# Editing a nanobody against the thioesterase THEM4

Target, acyl-coenzyme A thioesterase THEM4 from Bacteroidota: MKERRKIRNPFRADEYMCFGCSPGNNIGLKLTFEEDDEKLYATWQPDPLFQGYLNVLHGGIIATLLDEAGAWCVYVKAGTAGVTSSLTVKYLKPVHISKGKVSVEAWIVKRSEKNVLISAALYDGEGRLCAEAVLDYFVYPEKIARGRYYYPGREAFRYRSVPPEPQNGQ

Starting nanobody (VHH): QVQLVESGGGLVQPGRSLRLSCAASGYEDGLVNAAWYRQAPGKQRELVASILIFDETVYADSVKGRFTISRDNGKNTVYLQMNSLKPEDTAVYYCNVRKGRYWGQGTQVTVSS

Computed backbone of the complex, before any changes:
């Protein structure tokens, strides 16, 4: 598996209350993300406050996890911001909260001038595929995204660090 | 342990057809987010076709109307029907599931007169 790098959240917390990813939203999911050259990743610990049936994660929360991964895929892979045009979810298996952290992967399937088509998959704490999504985002030219959506540029999502230079490769 | 095995490649004349198969073994889930990629010598690997949830399909512009991706989850197999083959379709074709989570070893397709 390729080495993953953490993605910095550059949005300002005081006025930024995204349900999916704001660390300042007390009732939010507080998602954080990693990436490699091809995919966006998240893990998230389910909480009984988000259940549907007893011990089963609510399908709407699953949809939120998938949609947020898609949005971050646009931020860091497409280098802009957009709005969800469609989110189609196929639910394959229930996600049992007692089985631990869920995992989400998302990637760009195709990009056109105005649209980004994204696939995403969600796995339960035992690594079973439980849901999939296809997301279509309307995207803006980066200049418009910066001006109207306060998109800070792709570079803002990276931590400023240089890996150590080992004598015998790592 | 999941393994993907491609087959159906070969040498064909321009204008002819081939059907590639990708058989999965050790696979617990359905074949979802399956794709075919190809890599010509000296070039980067490129997407050819994807089959997504509810059998929605996506194709590279260079193959639209000529290639068809399909799957048979009962046989754990994904297919690529390649019609009207051109010399520029010459490449190693790779089967992939979930964007690089599982890759096959590839099958050579050569289109030459």

The site is mostly strand surface, where the target presents hydrophobic W107, V109, L117 and V134 among charged K90, E105, K110 and E132. Target loops add E38, K39, K93 and L129. Numbering runs sequentially along each chain, not by an antibody scheme, and edited residues always belong to the binder.

Every structure and outcome here is computed, with nothing measured in a lab.

## K99->H + R101->D

Problem: In CDR3, K99 packs against target E38, K39 and W107, with a salt bridge to E38 and a backbone hydrogen bond to K39. R101 pairs with target E105 and touches Y123. Would you expect these edits to destabilise the complex?

Solution: No, the complex is likely stabilised, and this variant becomes the running best. H99 keeps the packing but neither polar bond. D101 pairs with target K39, though it lies near the like-charged E105. Binder R98 takes over the bridge to E105, while binder N33 loses its hydrogen bonds. The rearranged charge pairs may help, but neither edit is isolated.

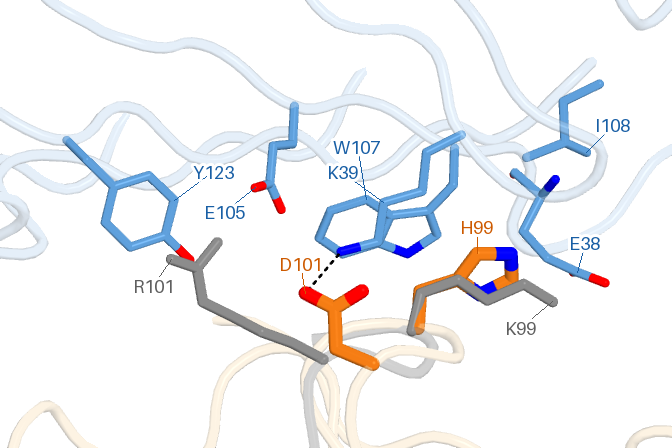
K99->H + R101->D near target E38, K39, E105 and W107, with old side chains gray, new ones orange and target residues blue. Dashes in these pictures mark polar contacts in a single prediction; the text follows the consensus of the predictions, so the two can differ.

## F54->I

Problem: F54, in CDR2, rests on target T88 and K90. Is isoleucine here likely to be harmful to binding?

Solution: Yes, likely harmful, so the edit is dropped. The binder has no reliable modelled placement. A flat ring may cover these strand residues better than a short, branched side chain.

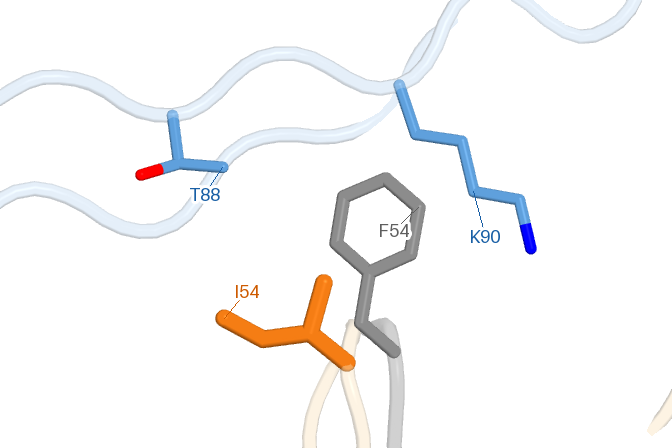
F54->I beside target T88 and K90.

## D101->T

Problem: D101 forms a salt bridge with target K39 and sits near E105. Does the threonine variant show enhanced predicted affinity over the running best?

Solution: No, it is predicted to be comparable, and D101 stays. T101 hydrogen-bonds to target K39. Losing the salt bridge may be offset by removing the repulsion from target E105.

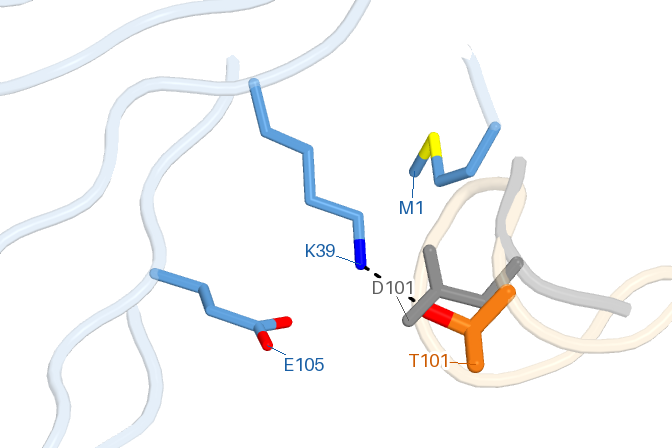
D101->T beside target K39 and E105.

## N33->D + I53->S

Problem: N33, in CDR1, touches target W107. I53, in CDR2, contacts target T88, K90, E132, A133 and V134. Would you expect these edits to destabilise the complex?

Solution: No, the complex is likely stabilised, and both edits carry forward. D33 hydrogen-bonds to target W107 and S119. S53 hydrogen-bonds to target E132 and makes a backbone hydrogen bond with K90. Binder V32, L52 and F54 gain packing, although R98 loses its bridge to target E105. Small polar residues may suit these partners and let their neighbours settle closer, but the credit cannot be divided.

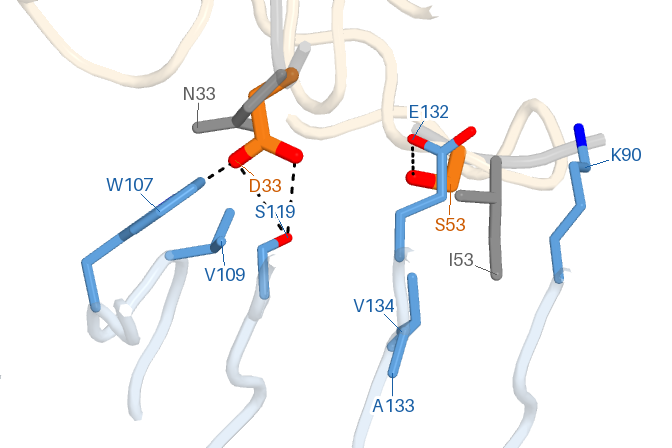
N33->D + I53->S among target K90, W107, S119 and E132.

## E28->I + H99->L

Problem: E28, in CDR1, forms a salt bridge with target K93. H99 now hydrogen-bonds to target E38 and lies against E38, K39 and W107. Are these edits likely to be harmful to binding?

Solution: Yes, likely very harmful, and the running best stands. No dependable binding geometry emerges. Both replacements remove a side chain capable of polar bonds, but this variant cannot tell which loss matters.

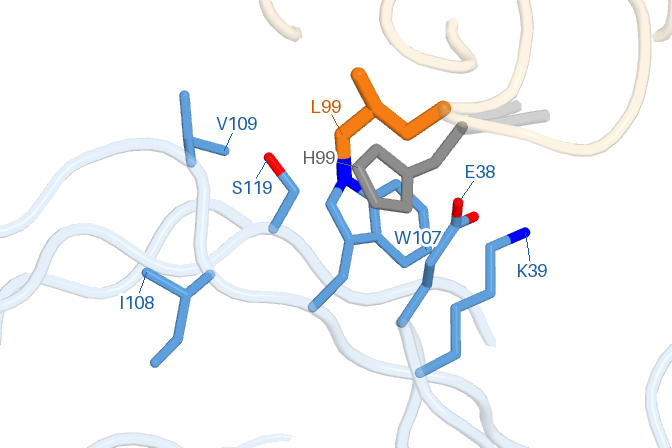
H99->L near target E38, K39 and W107.

## V32->I + E56->K

Problem: V32, in CDR1, packs against target W107, A121 and L129 and makes a backbone hydrogen bond with E132. E56, in CDR2, touches target L117. Does this variant show enhanced predicted affinity over the running best?

Solution: No, the prediction is comparable, and neither edit is kept. I32 touches only target L129, while K56 still meets L117. CDR2 loses some contacts, but binder R98 regains its bridge to target E105, so the changes may cancel.

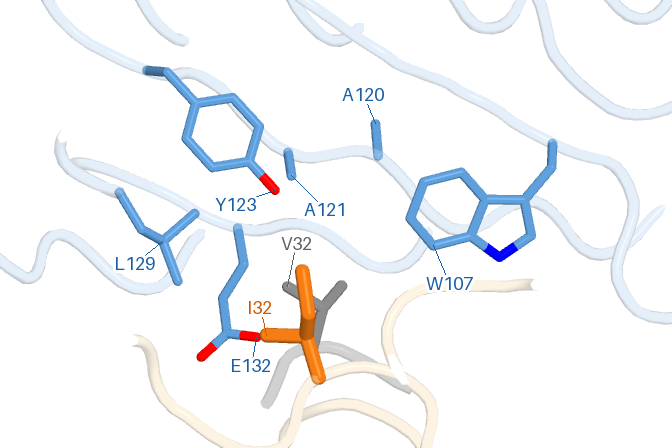
V32->I near target W107, A121, L129 and E132.

## V32->I + F54->M

Problem: V32 sits against target W107, A121 and L129, with its backbone bond to E132. F54 now covers target T88, V89, K90 and V134. Would you expect these edits to destabilise the complex?

Solution: Yes, the complex is likely destabilised, and the variant is set aside. I32 touches target W107 and L129, and M54 reaches only T88 and K90. Since V32->I also appears in a neutral variant, losing the ring is the likelier cause, though unproven.

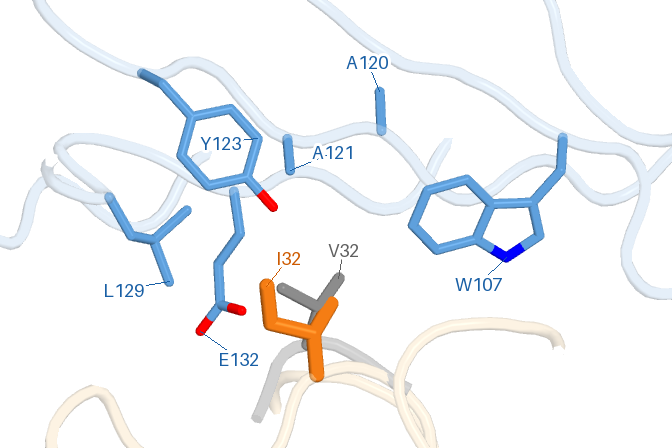
V32->I beside target W107, A121 and L129.

## F54->I + H99->F

Problem: F54 spans target T88, V89, K90 and V134. H99 contacts target E38, K39 and W107, hydrogen-bonding to E38. Are these edits likely to be harmful to binding?

Solution: Yes, likely very harmful, so both are discarded. The binder's position becomes uncertain. F54->I is already unfavorable alone, and phenylalanine at 99 may add to the cost because its ring cannot replace histidine's hydrogen bond.

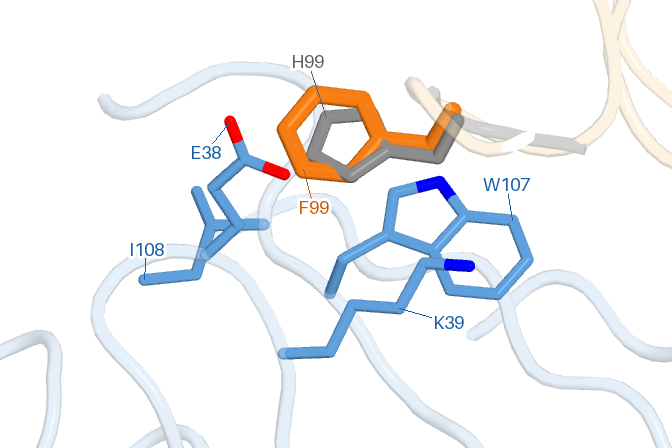
H99->F near target E38, K39 and W107.

## F54->V

Problem: F54 again starts against target T88, V89, K90 and V134. Does the valine variant show enhanced predicted affinity over the running best?

Solution: No, predicted affinity is diminished, and F54 stays. V54 reaches only target T88 and V134, and binder S53 loses its hydrogen bonds to target K90 and E132. Together with the isoleucine and methionine variants, this suggests that hydrophobicity alone cannot replace a broad ring.

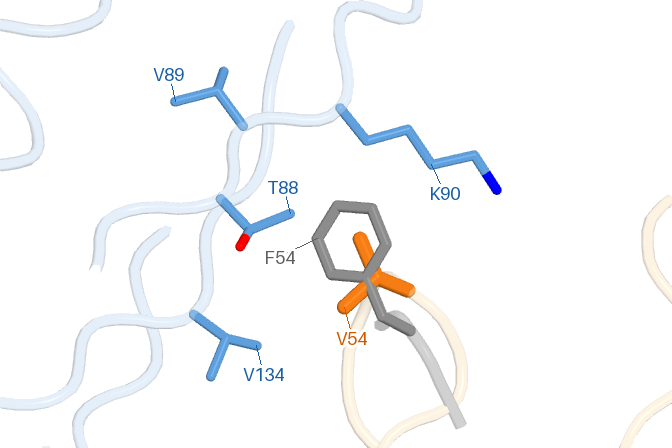
F54->V among target T88, V89, K90 and V134.

## S53->I + D101->E

Problem: S53 hydrogen-bonds with target E132 and K90, while D101 pairs with target K39 near E105. Would you expect these edits to destabilise the complex?

Solution: Yes, the complex is likely strongly destabilised, and the running best is unchanged. No trustworthy arrangement is found. Isoleucine removes the hydroxyl, and the longer glutamate might approach target E105. The starting design accommodates I53, however, so that edit alone is not a sure explanation.

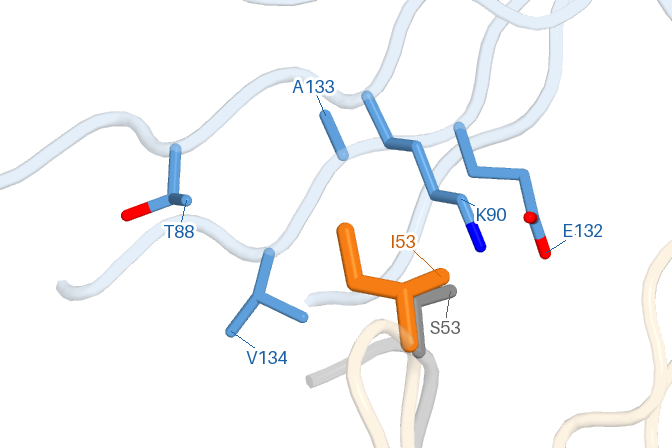
S53->I near target T88, K90, E132 and V134.

## E56->K + G100->N

Problem: E56 touches target L117, and G100, in CDR3, has no consistent contact. Are these edits likely to be harmful to binding?

Solution: No, likely beneficial, and this becomes the running best. K56 still touches target L117, while N100 packs against and hydrogen-bonds to target E38. Binder H99 and D29 gain hydrogen bonds to the backbones of target E38 and L129, respectively, although CDR2 loses some contacts. The new amide plausibly helps secure the E38 loop, but it is not tested alone.

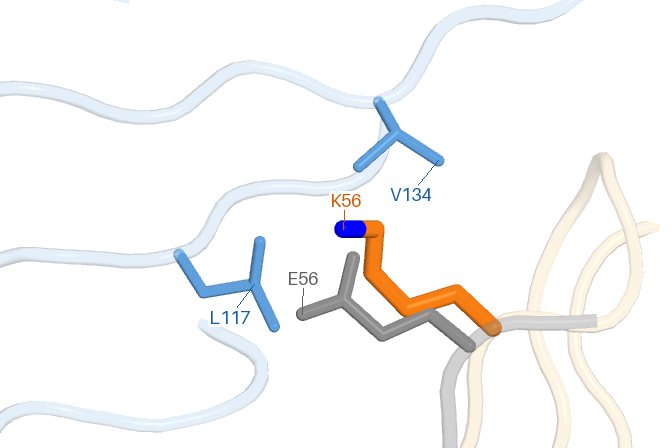
E56->K beside target L117 and V134.

## D33->S + V58->A

Problem: D33 hydrogen-bonds to target W107 and S119. V58, in CDR2, lies against target V109 and K110. Does this variant show enhanced predicted affinity over the running best?

Solution: No, predicted affinity is greatly diminished, and both edits are dropped. The model cannot place the binder with confidence. Serine may be too short to reach both partners, and alanine offers less packing surface; either could contribute.

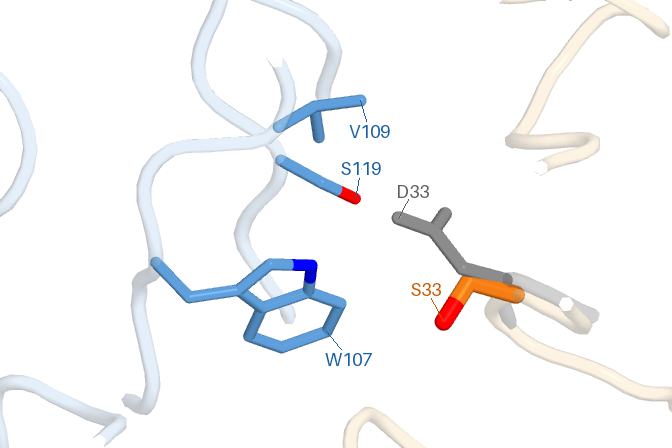
D33->S near target W107, V109 and S119.

## K56->N + V58->L

Problem: K56 rests on target L117, and V58 on target V109 and K110. Would you expect these edits to destabilise the complex?

Solution: Yes, the complex is likely strongly destabilised, so neither edit is kept. N56 leaves target L117 and only grazes V134. L58 keeps valine's partners and adds L117, while binder H99 loses its bond to the target E38 backbone. Position 56 may need a longer side chain, but these modest contact changes do not explain so large a drop.

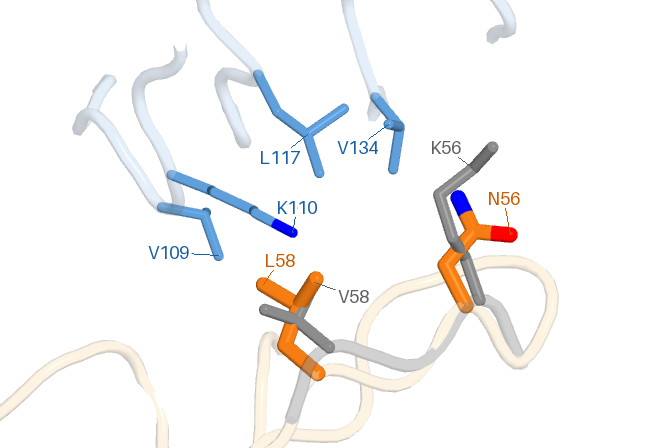
K56->N + V58->L among target V109, K110, L117 and V134.

## E28->I

Problem: In the running best, E28 only brushes target R128. Is isoleucine here likely to be harmful to binding?

Solution: No, likely beneficial, and the edit carries forward. I28 has no lasting target contact and binder V58 loses touch with target V109, so the contacts do not explain the gain. The result casts suspicion on H99->L in the earlier pairing, although E28 has a salt bridge to lose in that background.

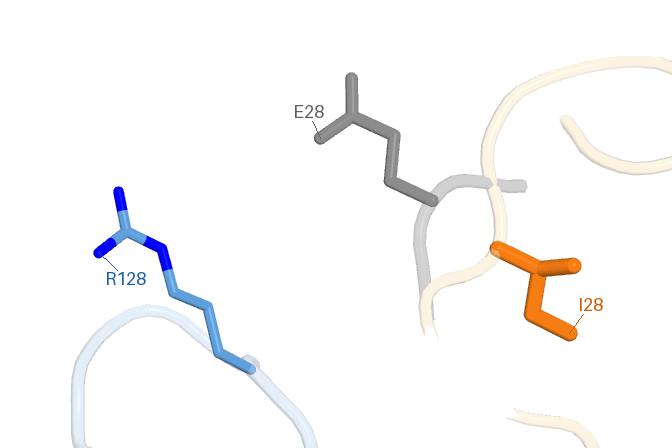
E28->I near target R128.

## D29->E + G30->Y

Problem: In CDR1, D29 pairs with target K93 and hydrogen-bonds to the backbone of L129. G30 makes only glancing contact with target L129. Does this variant show enhanced predicted affinity over the running best?

Solution: No, predicted affinity is diminished, and the running best stands. E29 keeps the salt bridge but loses the hydrogen bond, while Y30 packs against target L92 and L129. The added packing may not repay the lost bond or the loss of glycine's flexibility.

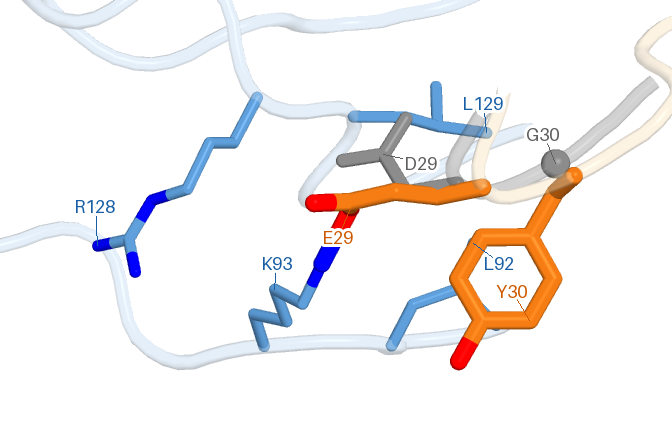
D29->E + G30->Y among target L92, K93 and L129.

## The overall best design

The best design carries E28->I + N33->D + I53->S + E56->K + K99->H + G100->N + R101->D. It is predicted to bind far better than the start, with a confidently modelled interface.

Final sequence: QVQLVESGGGLVQPGRSLRLSCAASGYIDGLVDAAWYRQAPGKQRELVASILSFDKTVYADSVKGRFTISRDNGKNTVYLQMNSLKPEDTAVYYCNVRHNDYWGQGTQVTVSS

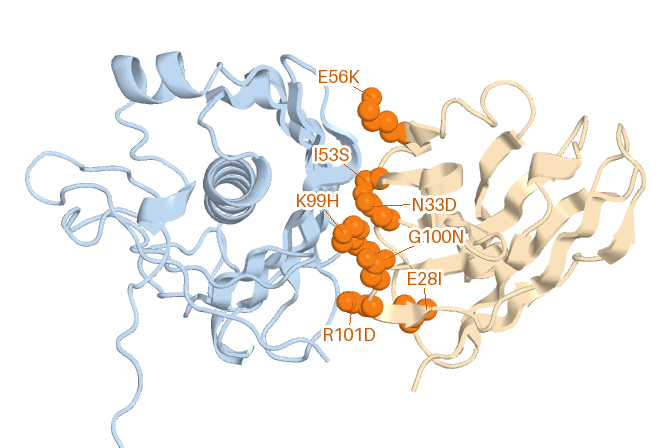
The final complex, with the target pale blue, the binder pale orange and side chains that differ from the start as orange spheres.

## What this target wants from a binder

On the strands, the predictions favor an aromatic ring at binder position 54, over target T88, V89 and K90, with binder V32 and L52 covering the nearby hydrophobic residues. Short polar side chains supply hydrogen bonds: binder D33 to target W107 and S119, and binder S53 to target E132. Position 56 appears to suit a long side chain of either charge against target L117.

At the loops, they favor binder H99 and N100 hydrogen-bonding to target E38, and aspartate or threonine at 101 facing target K39. Binder D29 reaches both target K93 and the L129 backbone. Isoleucine is favored at 28 without an evident contact.

The clearest thing to avoid is replacing F54 with an aliphatic residue. Paired edits also argue, less directly, against nonpolar replacements for H99 or S53, shortening D33 or K56, resizing V58, and enlarging D29 and G30.